Interviewer: How does a small helical binder cover a surface where greasy side chains lie among aspartates and histidines, without burying polar groups unpartnered? That is the problem at this site on the DUF1835 domain-containing protein from Enterobacter hormaechei.

The target is: MKKIRHVCQAGTAAERVHALTGGDVLAIADDASVGPLHDIDLPVPRLRAAFWEAVFNGDPDMAGMDWHRELGQIRYQLSILLREGDEIVIWAGHHPTEQLLRRRIHGWLQDISTPVYEVQCSTG

The starting binder is: MKKTLKELYKEMKKAKSDDEVYEYYKQITKLFLKNGISNKEDKKIFIKALRYKDNYFSLFSLYNYLKQ

The two are predicted to dock like this:
């Protein structure tokens, strides 16, 4: 049985998509509009991890955060899109965070034949 | 006259639409990176701006989601 997989930016965008679809939404964290992107999809994203660590060092709420692990878990979520038999619906508004995620997702999907559809959200 | 991160954040909080919030977030992000990310006060303001915009972004949700 084919499964429709909805994917979008984590946060309010994911809440809206969940409300509209009534189902599971793959909500992708991180803000690709900020910081270095060169290694964002590598298995060991040293530059990206160092960036977030530098931003949040000294923040008591983020003490003990393992940024390599967090980014690796985001990478794992993106890898779910490669599972055979799924149809993919990408939900994106016009803001840079969401548009960069859309481009990142297409990078992951460039070599697979899975049907990919987009929904352009006209408001944030 | 150029605005500071603090001034841009104050304007961001007065914004009446999501588009205006993102526009100020973009300006804050540019200035934060230009100033260098090591300044303690700049980091506090950037984190506040990131969290204020966070209706659209969460750094924590993936970690908790995968643990469920």
């Amino acid at each position: 049985m084919k499964k429709i997989r909805h994917v979008c930016q984590a946060g309010t965008a994911a809440e809206r998509v969940h409300a509209l679809t009534g189902g599971d939404v793959l909500a992708i964290a991180d803000d690709a509009s900020v910081g270095p992107l060169h290694d964002i999809d590598l298995p060991v994203p040293r530059l990206r991890a160092a960036f977030w660590e530098a931003v949040f060092n000294g923040d008591p709420d983020m003490a003990g955060m393992d940024w390599h692990r967090e980014l690796g878990q985001i990478r794992y979520q993106l890898s779910i899109l490669l599972r055979e038999g799924d149809e993919i619906v990408i939900w994106a508004g016009h803001h840079p965070t969401e548009q960069l995620l859309r481009r990142r997702i297409h990078g992951w999907l460039q070599d697979i034949s899975t049907p990919v559809y987009e929904v352009q959200c006209s408001t944030g | 006259m150029k605005k500071t991160l603090k001034e841009l954040y104050k304007e961001m909080k007065k914004a009446k639409s999501d588009d205006e919030v993102y526009e100020y977030y973009k300006q804050i992000t540019k200035l934060f990176l230009k100033n260098g990310i090591s300044n303690k006060e700049d980091k506090k303001i950037f984190i506040k701006a990131l969290r204020y915009k966070d209706n659209y972004f969460s750094l924590f949700s993936l970690y908790n989601y995968l643990k469920q």

Designer: Every structure and change in binding here is computed from modelled interfaces, and none is measured. Each round makes substitutions in the incumbent, the best binder so far, and is judged against it.

Interviewer: What happens with Asp18His and Phe57Tyr?

Designer: Asp18, in helix 2, grazes target Arg16 and His95, while Phe57, in helix 3, rests against target Asp30 and Asp31. The pair ranks worse. No reliable pose emerges, and neither substitution can be blamed alone.

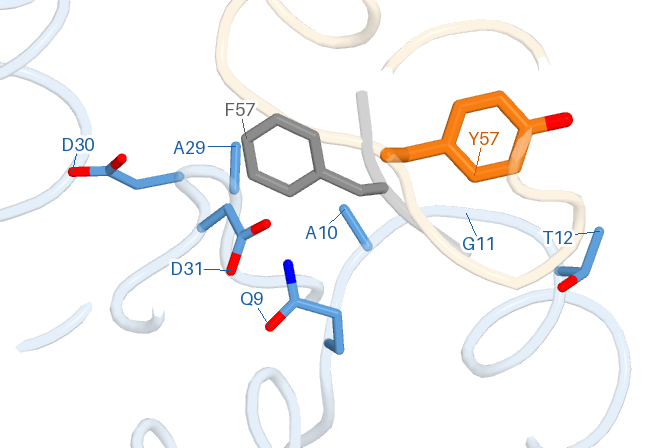
Phe57Tyr near target Asp30 and Asp31, with the old side chain gray, the new one orange and target residues blue. The close-ups each come from a single predicted structure, whose polar contacts are dashed; the text goes by what most predictions agree on, which may be fewer bonds.

Interviewer: And Asp19Gln?

Designer: Asp19, in helix 2, hydrogen-bonds to target His94 and His95. Predicted affinity decreases. The placement is uncertain, but the histidines may prefer a short, charged acceptor to a longer amide.

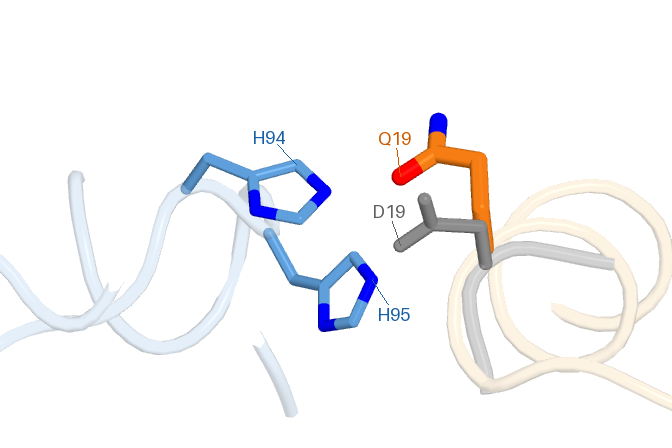
Asp19Gln, overlaid on the earlier pose, beside target His94 and His95.

Interviewer: What about Ile47Met?

Designer: Ile47, in helix 3, contacts target Val55 and Phe56. Methionine is predicted to be deleterious. Its contacts are unresolved, though a flexible chain might fill this patch less snugly than a branched one.

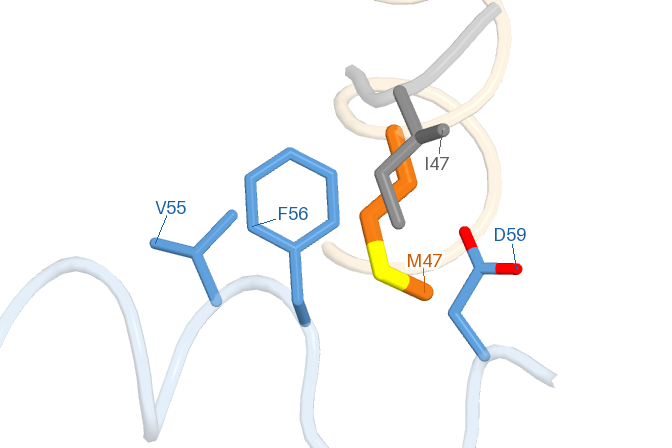
Ile47Met with target Val55, Phe56 and Asp59.

Interviewer: How do Phe46Arg and Leu59Arg fare?

Designer: Phe46, in helix 3, covers target Val34 and Val55, and loop residue Leu59 meets target Phe56 and Trp67. The variant is expected to be a weaker binder. It has no dependable pose, plausibly because charges are costly to bury against nonpolar surfaces.

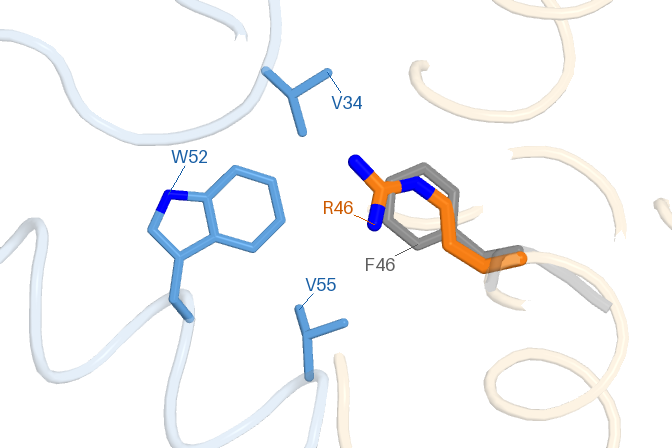
Phe46Arg, overlaid on the earlier pose, near target Val34, Trp52 and Val55.

Interviewer: And Arg51Lys, Tyr56Phe and Phe57Met, all in helix 3?

Designer: Arg51 forms salt bridges with target Asp59 and Asp61, Tyr56 skims target Gln9 through Thr12, and Phe57 lies against target Asp30 and Asp31. This combination ranks worse. Without a trustworthy pose, contacts cannot explain why.

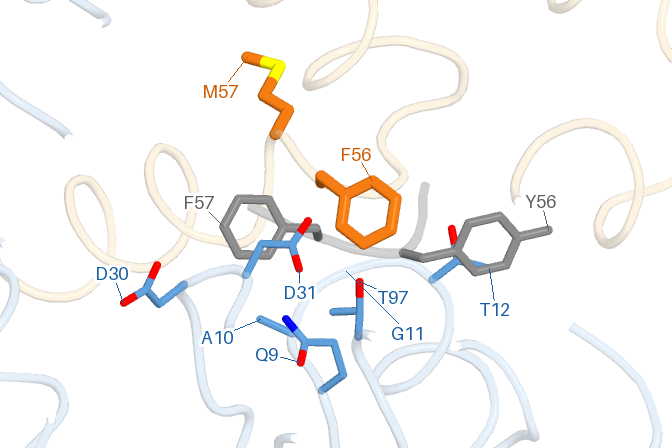
Tyr56Phe and Phe57Met, overlaid on the earlier pose, near target Gln9 through Thr12, Asp30 and Asp31.

Interviewer: What do Tyr25Glu and Thr29Ala do?

Designer: Both original residues touch target Val34 from helix 2, and Tyr25 hydrogen-bonds to target Asp31. The variant is predicted to bind worse. Its geometry is unclear, but glutamate could repel that aspartate, and both substitutions remove packing surface.

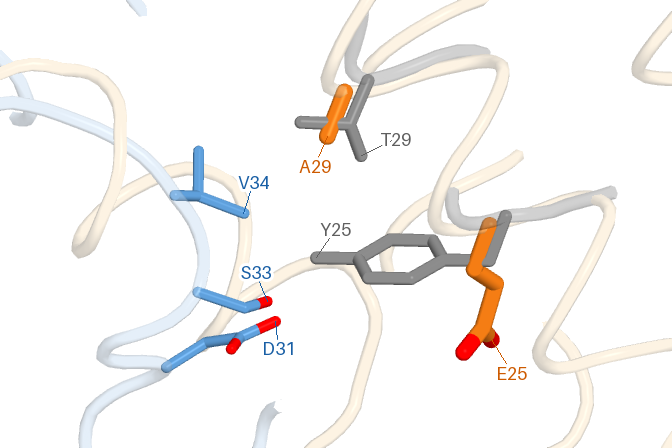
Tyr25Glu and Thr29Ala, overlaid on the earlier pose, beside target Asp31 and Val34.

Interviewer: Phe46Ile with Arg51Gln?

Designer: Phe46 sits on target Val34 and Val55, and Arg51 pairs with target Asp59 and Asp61. Together the substitutions are predicted to be deleterious. No clear pose results; losing the ring may leave the valines poorly covered, though this round doesn't isolate that.

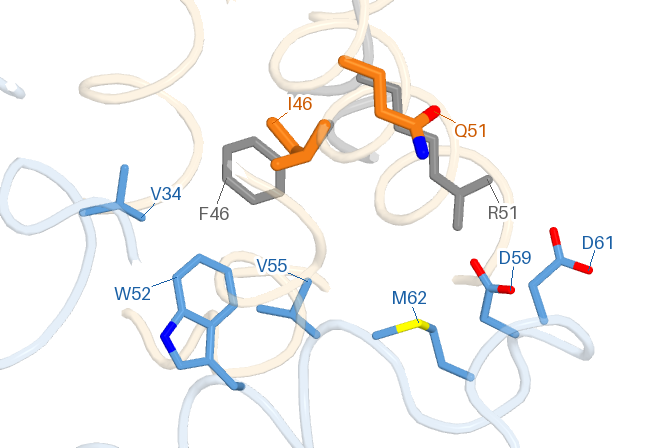
Arg51Gln and Phe46Ile, overlaid on the earlier pose, near target Val34, Val55, Asp59 and Asp61.

Interviewer: What about Asp19Asn, Leu50Ile and Ser58Asn?

Designer: Asp19 bonds to the target histidines, Leu50 in helix 3 contacts target Trp52, and loop residue Ser58 has no steady partner. Predicted affinity decreases. The binder cannot be placed reliably, so the lost charge and the altered branching are only candidate causes.

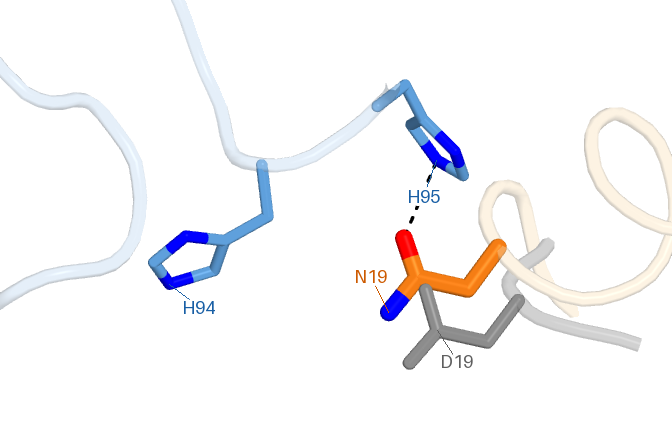
Asp19Asn beside target His94 and His95.

Interviewer: And Tyr22Thr, Tyr25Ser and Arg51Tyr?

Designer: Tyr22, in helix 2, leans on target His95, Tyr25 engages target Asp31 and Val34, and Arg51 has its salt bridges. The variant ranks worse, leaving the starting design as incumbent. The pose is uncertain, but the small replacements probably cannot reach as far as the tyrosines.

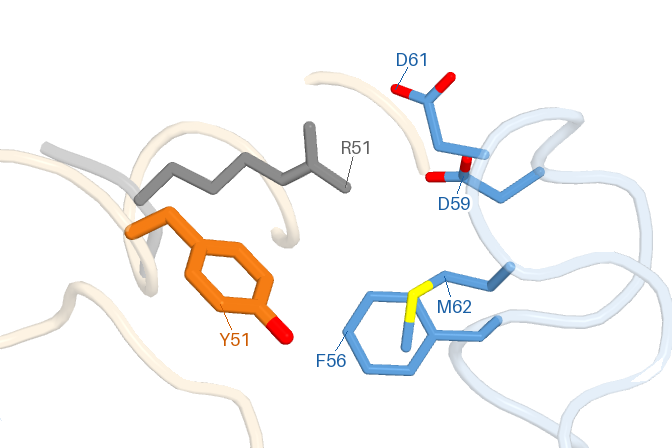
Arg51Tyr, overlaid on the earlier pose, near target Asp59 and Asp61.

Interviewer: What does Lys43Arg do?

Designer: Lys43, in helix 3, hydrogen-bonds to the backbone of target Ala54 and touches target Val55. Arginine is predicted to be beneficial and is carried forward. It keeps both interactions, while binder Ile37 loses target Phe51 and binder Phe46 loses target Val34. These contacts don't explain the gain.

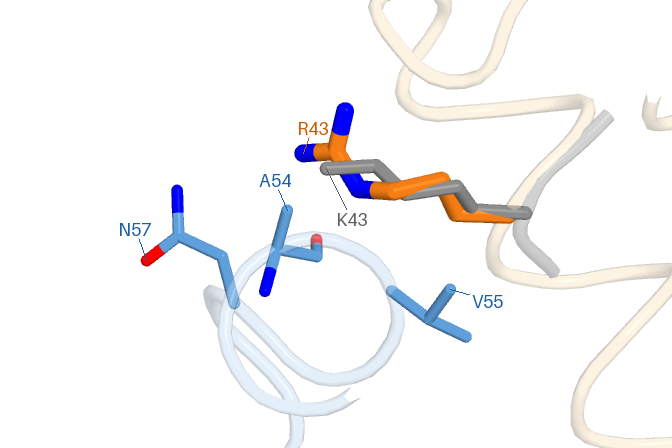
Lys43Arg with target Ala54, Val55 and Asn57.

Interviewer: And Asp19His on that incumbent?

Designer: It replaces the aspartate bonded to target His94 and His95. Predicted affinity decreases sharply. No convincing pose remains. Since glutamine also does poorly, as does asparagine in combination, the site probably prefers a small carboxylate.

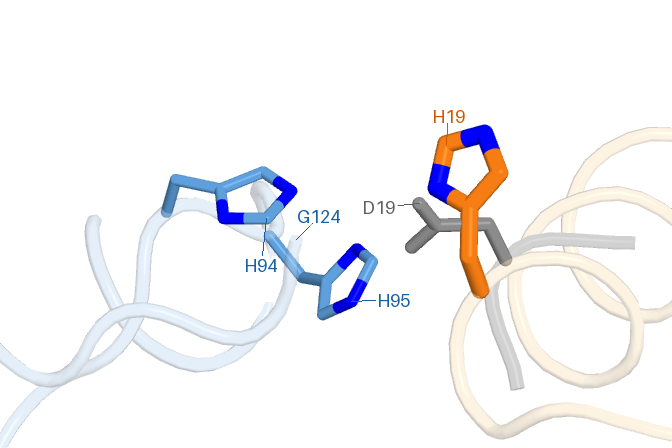
Asp19His near target His94, His95 and Gly124.

Interviewer: How about Leu59Tyr, Leu62Phe and Tyr65Met?

Designer: In this incumbent, loop residue Leu59 only brushes target Ala29, nearby Leu62 has no steady partner, and Tyr65 in helix 4 grazes target Val25 and Ala27. The variant ranks better and becomes the incumbent. The pose shifts, yet none of the new side chains holds a steady target contact. The benefit may come from the overall repositioning.

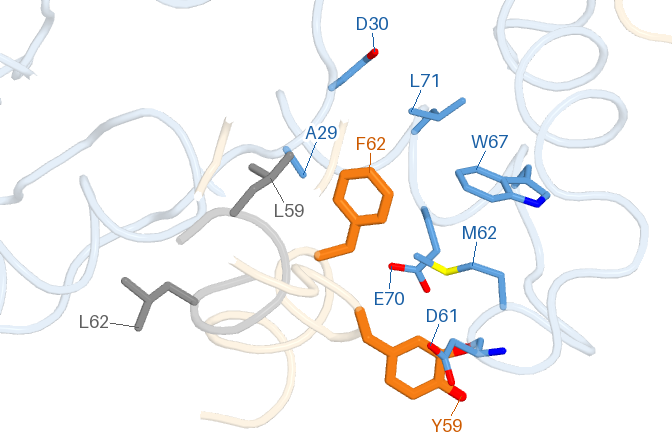
Leu59Tyr and Leu62Phe, with the old binder overlaid on the new pose, near target Ala29, Asp30 and Trp67.

Interviewer: What about Tyr22Val, Tyr56Leu and Phe62His?

Designer: Tyr22 now lies against target His95 and Pro96 and hydrogen-bonds to target Thr97. Tyr56 skims target Thr12, and Phe62 lacks a steady partner. The result is predicted to bind worse. Val22 keeps the packing without the hydrogen bonds, while Leu56 and His62 make no lasting contact. Binder Phe46 regains target Val34, but binder Asp18, Asp19 and Asp54 lose contacts with target Thr123, His95 and Thr12, respectively. Losing the hydroxyl of Tyr22 may contribute.

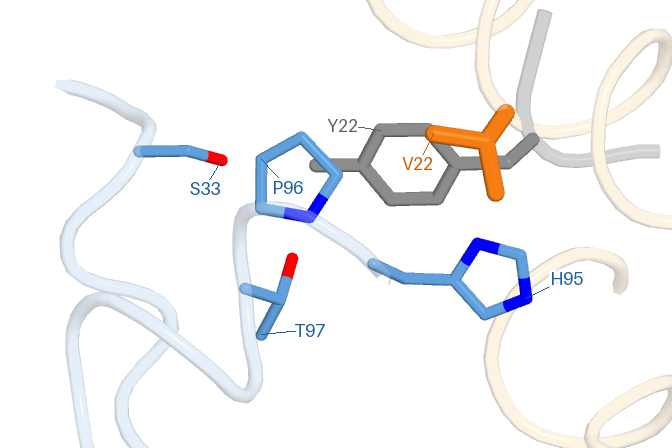
Tyr22Val with target Ser33, His95, Pro96 and Thr97.

Interviewer: And Tyr25Gln with Tyr63Arg?

Designer: Tyr25 hydrogen-bonds to target Asp31, whereas Tyr63, in helix 4, has no stable contact. This is expected to be a much weaker binder. Its placement is unresolved. Every variant lacking Tyr25 ranks worse, suggesting that the tyrosine matters, although it is never replaced alone.

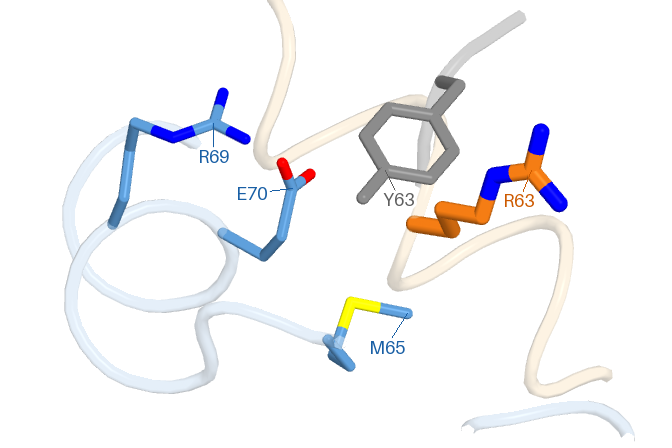
Tyr63Arg, overlaid on the earlier pose, near target Met65, Arg69 and Glu70.

Interviewer: What does Arg51Gln do by itself?

Designer: Arg51 still bridges to target Asp59 and Asp61. The substitution is predicted to be about neutral, and the incumbent stays. Gln51 has no steady partner; binder Tyr22 gains packing against target Thr97, and binder Ile37 loses target Val55. The salt bridges seem to add little, perhaps because water competes for them.

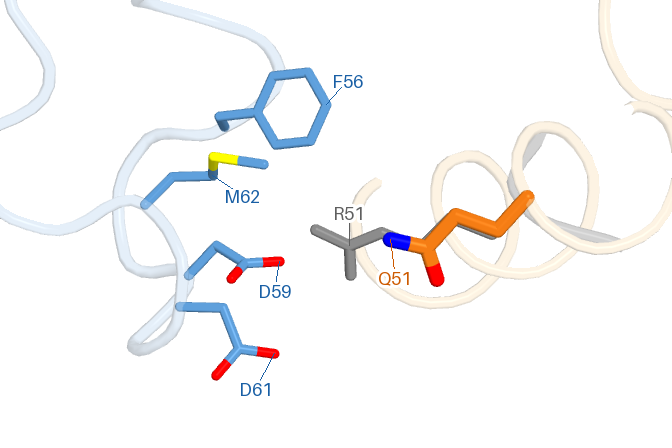
Arg51Gln near target Phe56, Asp59, Asp61 and Met62.

Interviewer: And Arg51Leu with Leu66Met?

Designer: Arg51 has those same bridges, and Leu66, in helix 4, has no regular contact. The pair ranks far worse. Neither new residue engages the target steadily, and the pose shifts, with binder Tyr59 reaching target Phe56 and binder Asp18 leaving target Thr123. Leucine may suit the acidic surroundings less well than polar glutamine, though Met66 could also contribute.

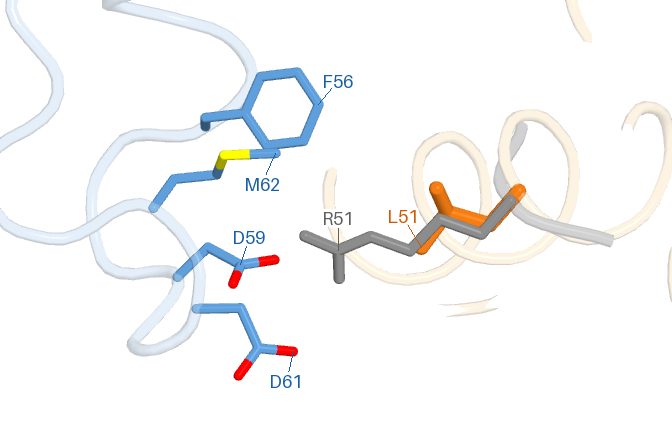
Arg51Leu near target Phe56, Asp59, Asp61 and Met62.

Interviewer: What about Arg51Lys with Ser58Gly?

Designer: Arg51 pairs with target Asp59 and Asp61, while Ser58 has no steady partner. Predicted affinity increases, and both substitutions are kept. Lys51 bridges to target Asp61, and Gly58 makes a backbone-to-backbone hydrogen bond with target Thr12. As the pose shifts, binder Tyr22, Phe46 and Tyr59 gain packing with target Thr97, Val34 and Gln9, respectively, while binder Asp18, Ile37 and Phe46 lose target Thr123, Val55 and Trp52. Glycine's flexibility may let the loop settle closer, but neither substitution is isolated.

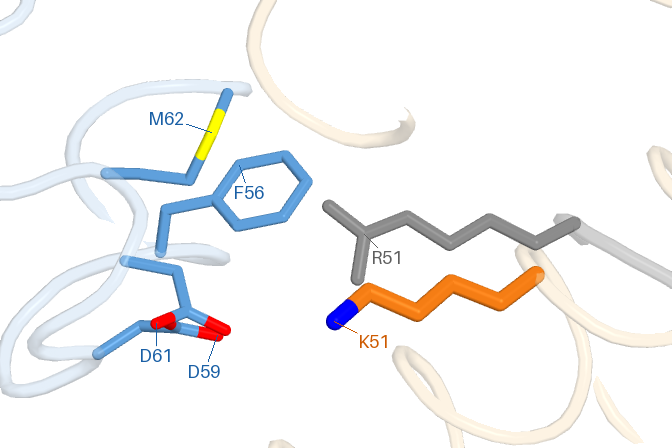
Arg51Lys near target Phe56, Asp59, Asp61 and Met62.

Interviewer: Which design is best overall?

Designer: That one, carrying Lys43Arg, Arg51Lys, Ser58Gly, Leu59Tyr, Leu62Phe and Tyr65Met. It is predicted to bind far better than the start, with a confidently modelled interface.

Its sequence is: MKKTLKELYKEMKKAKSDDEVYEYYKQITKLFLKNGISNKEDRKIFIKALKYKDNYFGYFSFYNMLKQ

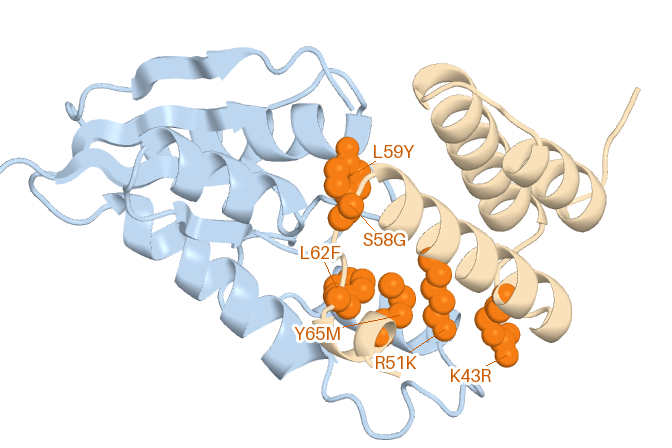
The whole final complex, with the target pale blue, the binder pale orange and side chains that differ from the start as orange spheres.

Interviewer: So what does this target want from a binder?

Designer: In helix 2, the predictions favor Asp19 facing target His94 and His95. Less directly, they support Tyr22 and Tyr25, which combine ring packing with hydrogen bonds to target Thr97 and Asp31, respectively. In helix 3, they favor hydrophobic Phe46, Ile47 and Leu50 over target Val34, Trp52, Val55 and Phe56, flanked by binder Arg43, which now bonds to the backbone of target Asn57. Binder position 51 appears to need polarity more than charge.

In the final model, the binder's loop pairs its backbone at Gly58, Phe60 and Ser61 with target Thr12, Ala10 and Asp30. Binder Tyr59 hydrogen-bonds to target Glu98, binder Phe62 nestles against target Trp52 and Trp67, and binder Met65 meets target Phe56 and Met62, though their separate contributions are unknown.

The predictions argue against replacing binder Asp19 or putting methionine at position 47. On the weaker evidence of combined substitutions, they also disfavor shrinking the interface tyrosines of helix 2, placing charge on the hydrophobic patch, and setting leucine beside target Asp59 and Asp61.